# Fitting a minibinder to a strand edge of a DJ-1/PfpI protein

An exposed β-strand edge poses a double chemical problem. Its backbone offers hydrogen bonds only to a partner in the proper register, while the side chains around it need a surface of matching shape and polarity. On this target, a DJ-1/PfpI domain-containing protein, the edge carries leucine, valine and threonine, with charged residues nearby. Every structure and binding outcome described here is a computed prediction, and none has been measured.

Target sequence: MYAQRKTTTAPRSRQYGNRPAPARLRFGLIMRKGMDFGELGDMETALRFEGVSLAPISTGEGSLVSGGLTVLATATADDISGGRVQGVVVPGGVSDEAGLVQVKALVNLAKAQGLPVLAFADGVAVAAESFGEAADAPGAAFRDGKVAMLNDRAELTAVVAAI

Starting minibinder, 71 residues: MKKIIVKFYDEPTEEEVSKILKKFGGKVIKDLSPELFTAYEFETEEDIEYVLAQFKKDGLDVEFIAEIPEQ

Computed backbone of the complex, before any changes:
């Protein structure tokens, strides 16, 4: 009888059945006007596959309507300064002057904490400005004055593994 | 009734979530955990801010919460 299979399914990572373990990294997802939660699926889904959770951070209002969903912010700037999140994501969005000031304030806060900032779509240009870097790619990762271009999933995987 | 999606950092069971929802008349209608890691869709009469506050009050750590529009 080969019954030691119990040790492979035992209570280690699952409390109530076959639920997956939580993500190893908590990132704040900066809520920008015009962001598309459906468009987040490609790169942000890849982040979740790499073990990065994405908690929405308000840039002023506590909720955002996109794609018919009303999303409530679950993180704040205090989570960045207080170390509860290990990085932030700048998605694509609508660039109005007041909104960009708020987005950059959160990026600058993460930068001051030495945290990685991942950016996608036109969010790359926003983050690059705060870091004083040139970046021209569908995605980019910024940390400590360095930039890595994210042109595909493999580059994203490598960057997340180094965090 | 409002339909709300919630995703937790914790690992509450559907039973644990249902106990909290019953305090304010909510009911789980779908377990989204296979794809989204410890996530549920539920119905309630309460607004989303109140629901989030109730989960936090009971010590659950919420990653994401959103209201789904009615068809």
């Amino acid at each position: 009888m080969y019954a030691q299979r119990k040790t492979t399914t035992a209570p280690r990572s699952r409390q109530y059945g076959n639920r997956p373990a939580p993500a190893r990294l908590r990132f704040g997802l900066i809520m920008r006007k015009g962001m598309d939660f459906g468009e987040l699926g490609d790169m942000e889904t890849a982040l979740r596959f790499e073990g990065v959770s994405l908690a929405p951070i308000s840039t002023g209002e506590g909720s955002l309507v996109s794609g018919g969903l009303t999303v409530l912010a679950t993180a704040t700037a205090d989570d960045i300064s207080g170390g509860r999140v290990q990085g932030v994501v700048v998605p694509g969005g609508v660039s109005d002057e007041a909104g960009l000031v708020q987005v950059k304030a959160l990026v600058n806060l993460a930068k001051a904490q030495g945290l990685p900032v991942l950016a996608f779509a036109d969010g790359v240009a926003v983050a690059a400005e705060s870091f004083g870097e040139a970046a021209d790619a569908p995605g980019a990762a910024f940390r400590d004055g360095k930039v890595a271009m994210l042109n595909d999933r493999a580059e994203l995987t490598a960057v997340v593994a180094a965090i | 009734m409002k339909k709300i999606i919630v995703k937790f950092y914790d690992e509450p069971t559907e039973e644990e979530v249902s106990k909290i929802l019953k305090k304010f008349g909510g009911k789980v209608i779908k377990d989204l955990s296979p794809e989204l890691f410890t996530a549920y869709e539920f119905e309630t009469e309460e607004d989303i801010e109140y629901v989030l506050a109730q989960f936090k009050k009971d010590g659950l750590d919420v990653e994401f919460i959103a209201e789904i529009p009615e068809q």

Each variant is made from, and compared with, the best design so far, called the reference. Target residues are labelled as such, and all others belong to the binder.

## The pairing strand and its neighbours

Variant 1 is Tyr9Glu/Tyr40Asp/Ile65Leu. Tyr9, in a loop, rests against target Arg26 and Ser53, and Tyr40, in strand 3, grazes target Arg19. Ile65, in strand 4, meets target Leu72 through both backbone hydrogen bonding and side-chain contact. The variant underperforms by a wide margin in silico, and the starting design stays the reference. No reliable bound arrangement emerges, so contacts cannot explain the loss. Trading aromatic rings for carboxylates may cost packing at the interface or within the binder.

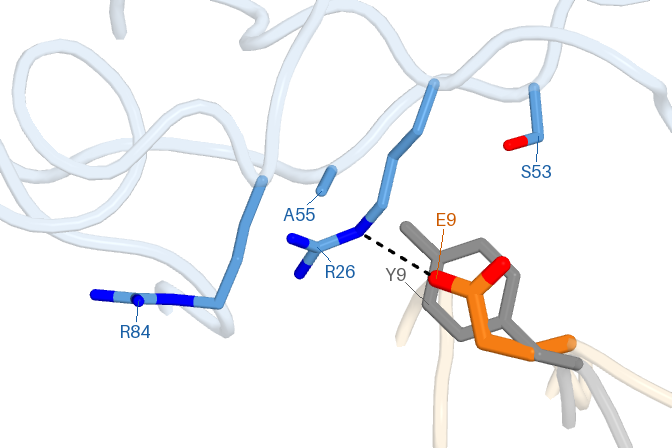
Tyr9Glu near target Arg26 and Ser53, with the old side chain in gray, the new one in orange and target residues in blue. In every panel, a dashed line is a polar contact in that particular model; the text follows the consensus of the predictions, so the two can differ.

Variant 2, Asp61Pro/Ala66Gly, changes a loop aspartate that forms a salt bridge with target Arg26 and a strand 4 alanine that sits on target Val71. The predicted effect is negative. The binder shifts, Pro61 makes no lasting contact, and Gly66 only brushes target Thr70 and Val71. Either the lost charge pair or glycine's flexibility and missing methyl group could be responsible.

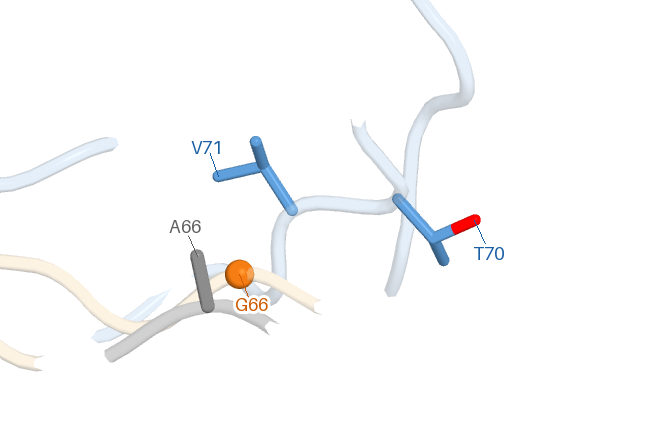
Ala66Gly beside target Thr70 and Val71.

In variant 3, Tyr9Leu/Glu63Asp, the ring against target Arg26 and Ser53 is replaced along with a strand 4 glutamate. Glu63 forms a salt bridge with target Arg48, lies against target Ser53 and hydrogen-bonds to the backbone of target Leu54, while its own backbone bonds to target Thr74. The modelled interface deteriorates. Leu9 scarcely reaches the target. Asp63 bonds to target Ser53 and pairs with target Arg26 in place of Arg48, and Asp61 loses its salt bridge. The shorter acid may be competing with Asp61 for the same arginine.

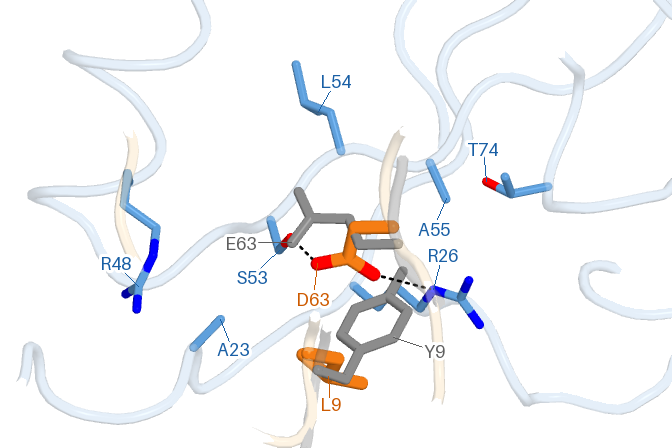
Glu63Asp and Tyr9Leu among target Arg26, Arg48, Ser53 and Thr74.

Variant 4, Ile65Ala/Ile68Leu, alters the strand 4 side chains that cover target Leu72 and Leu69, respectively. It comes out behind in the prediction. Leu68 still covers its partner, but Ala65 retains only the backbone pairing, and in the shifted complex Leu52 also loses touch with target Leu72. Poorer burial of that target leucine is the likely cost.

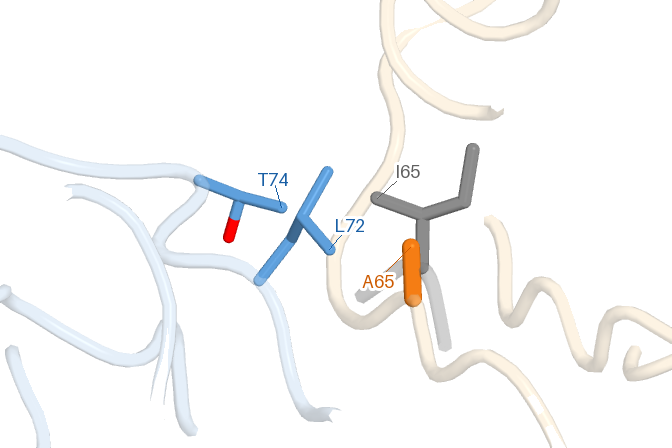
Ile65Ala next to target Leu72 and Thr74.

Variant 5 is Phe37Tyr/Glu63Ala. The binder's Phe37 lies in a loop against target Ala21 and Pro22, while the Glu63 side chain engages target Arg48, Ser53 and Leu54. The predicted effect is strongly negative. Tyr37 moves onto target Pro20, and Ala63 keeps only its backbone bond to target Thr74. Losing the glutamate's polar contacts is a plausible cause, although the two changes are not separated.

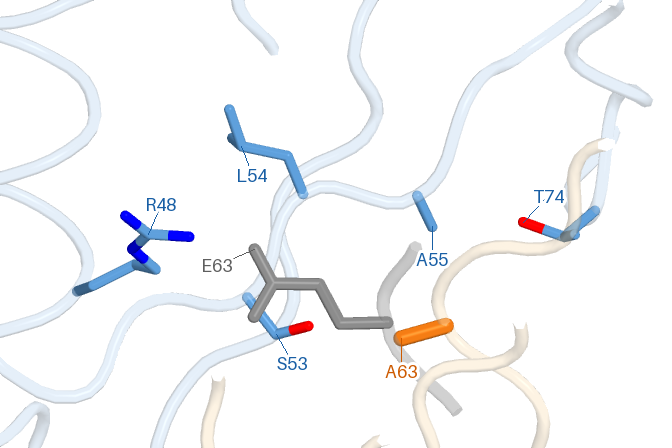
Glu63Ala with target Arg48, Ser53, Leu54 and Thr74.

## The loops and the C-terminal end

Variant 6, Tyr9Phe/Ser33Thr, removes the hydroxyl from the ring on target Arg26 and Ser53 and enlarges a loop serine that skims target Arg19 and Pro20. It runs level with the reference in the prediction and is not kept. Phe9 holds the same partners and adds target Ala23 and Leu25, while Thr33 remains peripheral. The hydroxyl at position 9 appears dispensable.

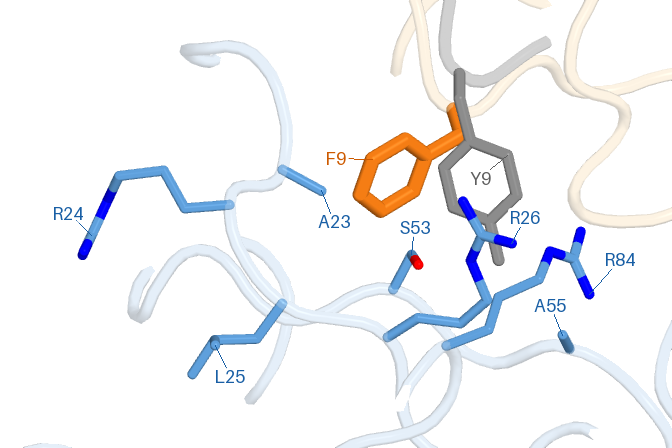
Tyr9Phe amid target Ala23, Leu25, Arg26 and Ser53.

Variant 7, Thr13Glu/Leu36Glu, places acids at loop positions that lightly touch target Tyr16 and Arg48, respectively. The modelled interface is about as good as before, and the reference stands. Glu13 has no persistent partner, and Glu36 remains at the fringe of target Arg48. An opposite charge nearby seems to offer little when no salt bridge forms.

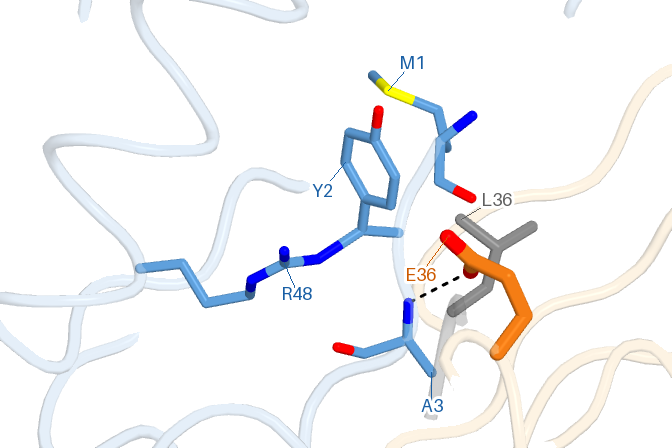
Leu36Glu near target Arg48, with the old binder superimposed on the new pose.

Variant 8 is Phe37Tyr/Pro69Asn. The binder's Phe37 contacts target Ala21 and Pro22, and Pro69, just past strand 4, leans on target Gly68 and Leu69. This variant greatly outperforms the starting design in silico and becomes the reference. The binder repositions, with Tyr37 on target Pro22. Asn69 keeps the proline's contacts and adds a backbone hydrogen bond with target Gly68 and a side-chain bond to target Thr70. Unlike proline, asparagine has a backbone NH, which probably lets the strand pairing run further. Tyr37 also appeared in variant 5, but its own contribution is isolated in neither case.

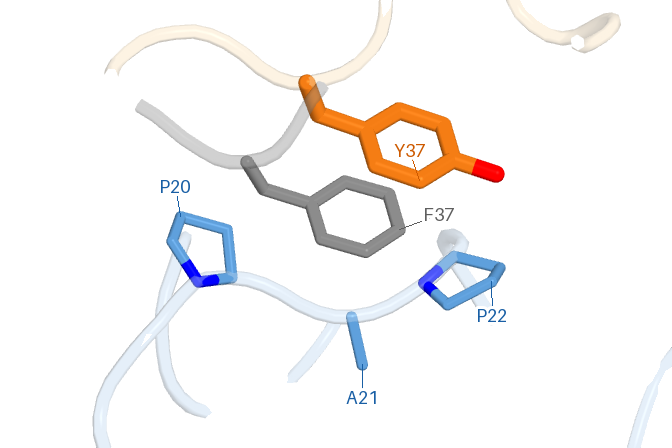
Phe37Tyr beside target Pro20, Ala21 and Pro22.

Variant 9, Pro34Glu/Ile68Val, replaces a loop proline at the margin of target Arg19 and trims the side chain on target Leu69. The predicted effect is neutral, so neither change is retained. Glu34 only grazes target Arg19 and Pro20, and Val68 still contacts target Leu69. A smaller aliphatic residue apparently suffices there.

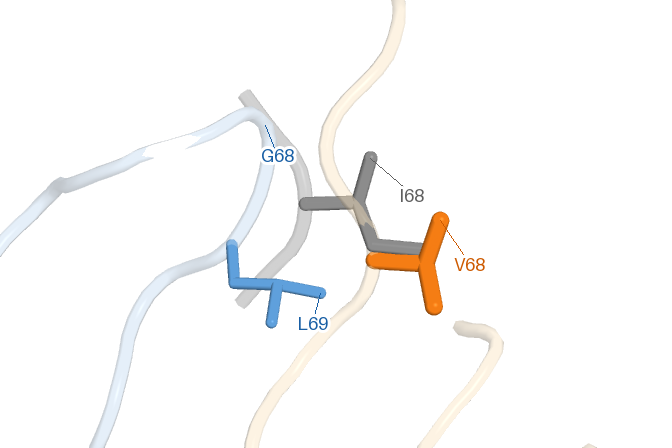
Ile68Val against target Gly68 and Leu69.

Variant 10 combines Glu63Ala/Phe64Tyr/Asn69Lys. In this reference, the Glu63 side chain contacts target Ser53 and bonds to the backbone of target Leu54. Phe64, in strand 4, nestles among target Phe37, Pro56 and Val71, and Asn69 bonds to target Gly68 and Thr70. The modelled interface deteriorates sharply. Ala63 and Lys69 keep only backbone bonds, Tyr64 retains only target Pro56, and Ala66 parts from target Leu69. Backbone pairing seems insufficient without side-chain support, and a hydroxyl may suit the nonpolar patch poorly, but the loss cannot be assigned to one change.

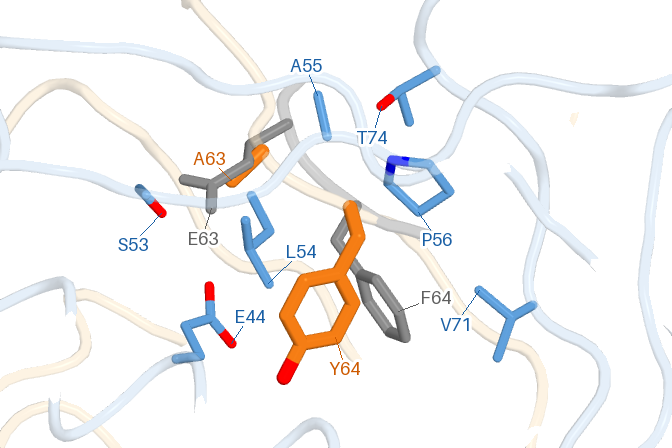
Glu63Ala and Phe64Tyr with target Ser53, Leu54, Pro56 and Val71.

## Helix 2 and the arginine-facing positions

Variant 11 is Pro34Thr/Glu35Gln/Leu52Phe. The two loop residues make glancing contact with target Arg19 and Pro20, and Leu52, in helix 2, rests on target Leu72. The variant comes out ahead in the prediction, and all three changes pass into the new reference. Phe52 spans target Leu72 and Thr74, while Thr34 and Gln35 have no stable partners. As the binder shifts, Leu36 settles against target Arg48 and bonds to it through its backbone, and Glu63 gives up its contact with target Ser53 and its bond to target Leu54. The gain could come from the broader aromatic surface, the resettled loop, or both.

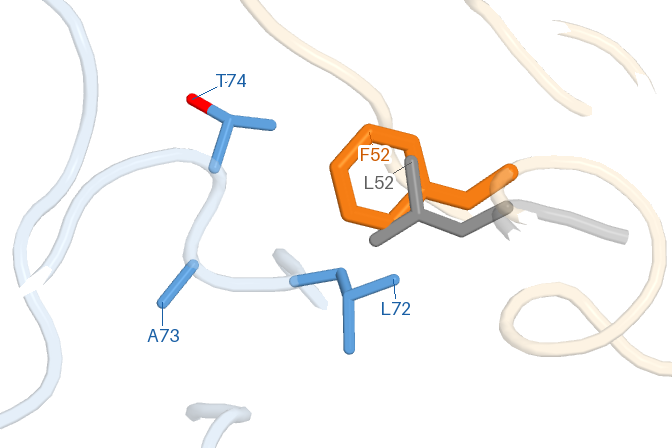
Leu52Phe over target Leu72, Ala73 and Thr74.

Variant 12, Tyr9His/Glu46Lys, exchanges the ring on target Arg26 and Ser53 and reverses a loop charge that has no regular target contact. It performs much like the reference in silico and is set aside. His9 lies against target Ala23 and Arg26, and Lys46 stays unengaged. As with phenylalanine, another flat ring seems able to stand in for tyrosine.

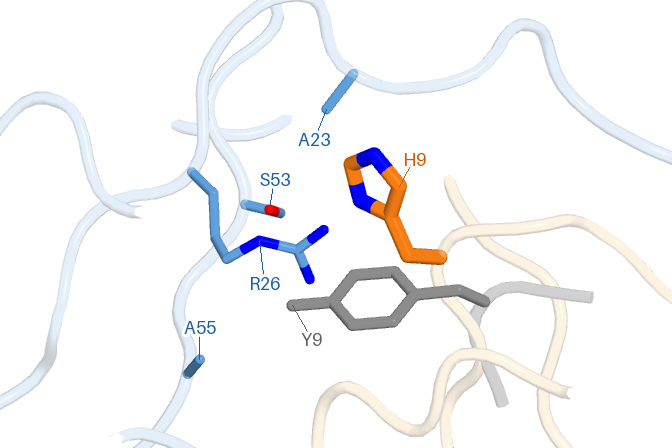
Tyr9His near target Ala23, Arg26 and Ser53.

Variant 13 is Ile48Trp/Phe52Gln/Glu67Tyr. Ile48 and Phe52 both cover target Leu72 from helix 2, with Phe52 also reaching target Thr74, and Glu67 in strand 4 pairs its backbone with target Thr70. The result underperforms in silico. In the shifted complex, Trp48 and Tyr67 both touch target Leu72 and the backbone pairing survives, but Gln52 disengages and Glu49 loses its contact with that leucine. Aromatic bulk nearby apparently fails to replace a nonpolar residue at position 52, though it may itself disturb the fit.

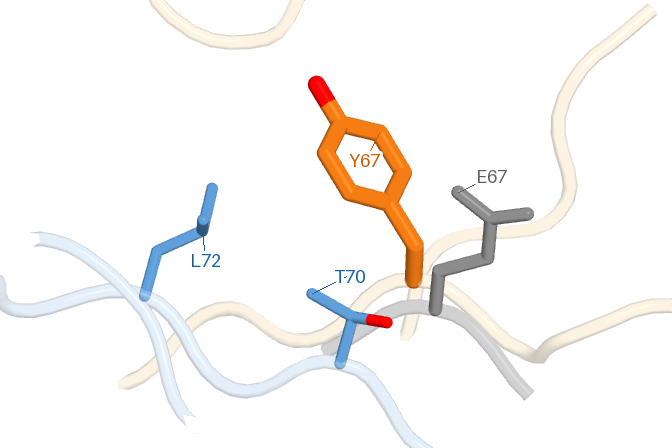
Glu67Tyr alongside target Thr70 and Leu72.

Variant 14 makes the changes Glu11Thr/Glu46Lys/Glu63Ala. Loop residue Glu11 lies on target Arg19 and Pro20, and Glu46 has no steady partner. Glu63 now forms a salt bridge with target Arg48, close to the like charge of target Glu44. The predicted effect is negative. Thr11 keeps its neighbours and adds hydrogen bonding to target Arg19, Lys46 remains free, and Ala63 holds only the backbone bond to target Thr74. Since Glu46Lys was tolerated in variant 12, the missing carboxylate at position 63 is the likeliest explanation.

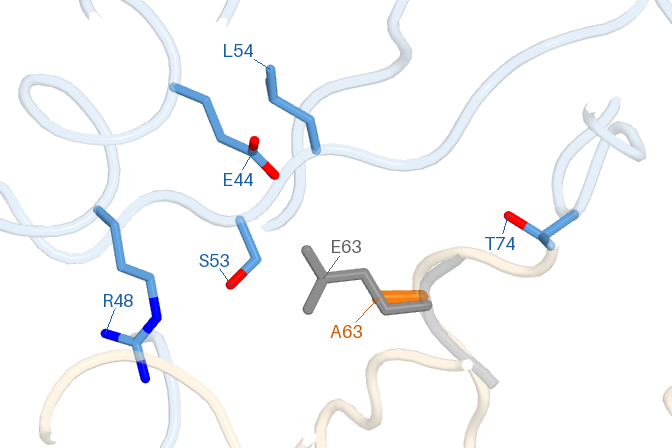
Glu63Ala facing target Glu44, Arg48 and Thr74.

Variant 15, Tyr9His/Glu11Thr/Ile48Leu, alters the ring on target Arg26 and Ser53, the glutamate on target Arg19 and Pro20, and a helix contact with target Leu72. The prediction puts it about even with the reference, which is retained. His9 hydrogen-bonds to target Ala23 and Ser53, the Thr11 backbone bonds to target Arg19, and Leu48 touches target Thr70 and Leu72. The new hydrogen bonds may do little more than replace those to water. Tolerance of Thr11 here also points toward Glu63Ala as the cost in variant 14.

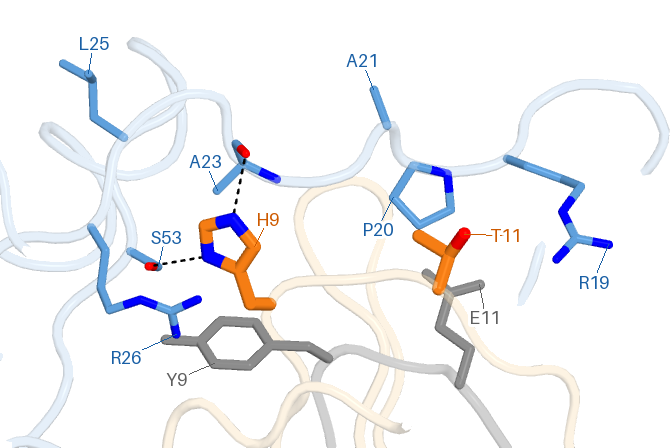
Tyr9His and Glu11Thr with target Arg19, Pro20, Ala23, Arg26 and Ser53.

Variant 16 is Leu36Ile/Phe52Arg/Glu63Asp. Leu36 sits against target Arg48 and Phe49, Phe52 covers target Leu72 and Thr74, and Glu63 pairs with target Arg48. The modelled interface deteriorates. The binder moves, with Ile36 keeping its contacts and adding target Thr45. Arg52 retains the ring's partners and bonds to the backbone of target Thr74, but brings its positive charge near target Arg84. Asp63 turns to target Arg26 and Ser53, as in variant 3. Charge repulsion, the redirected acid, or both may outweigh the added contacts.

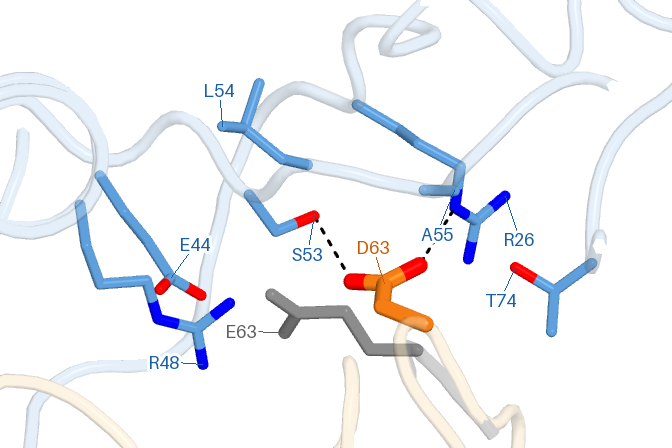
Glu63Asp among target Arg26, Glu44, Arg48 and Ser53.

## The interface as a whole

The best design overall is variant 11, which carries Pro34Thr/Glu35Gln/Phe37Tyr/Leu52Phe/Pro69Asn. It comes out far ahead of the starting design in the prediction, and its interface is modelled with confidence.

Final sequence: MKKIIVKFYDEPTEEEVSKILKKFGGKVIKDLSTQLYTAYEFETEEDIEYVFAQFKKDGLDVEFIAEINEQ

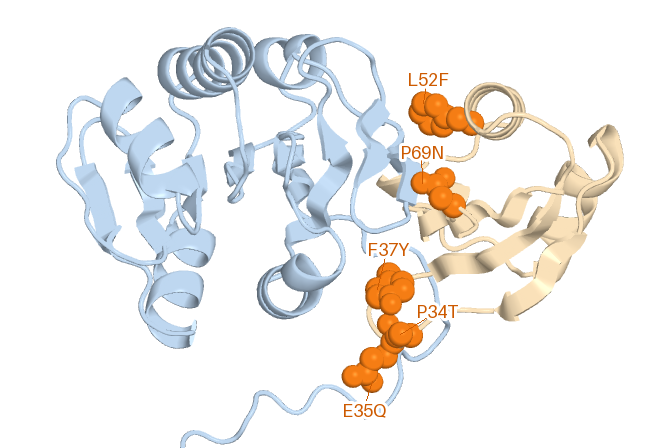
The final complex, with the target in pale blue, the binder in pale orange and the side chains that differ from the start as orange spheres.

The predictions favor a binder whose backbone at positions 63, 65, 67 and 69 hydrogen-bonds along target Thr74, Leu72, Thr70 and Gly68. Asparagine suits position 69, where it offers both a backbone NH and a short polar side chain. Around this pairing, they favor nonpolar cover: Ile65, Phe52 and an aliphatic residue at 48 over target Leu72, Phe64 against target Phe37, Pro56 and Val71, and Ala66 with isoleucine or valine at 68 beside target Leu69.

On the charged flank, the preferred designs keep glutamate at 63, since every variant with alanine or aspartate there falls behind, although always alongside other changes. They also keep Asp61 and a flat ring at 9 next to target Arg26, and the best places Leu36 against target Arg48 and Phe49.

With the same caution about combined changes, the predictions argue against stripping side chains from positions 65 and 66, placing glutamine or arginine at 52, or giving up the ring at 9. Extra charges and hydrogen bonds in the outer loops bring no evident predicted gain.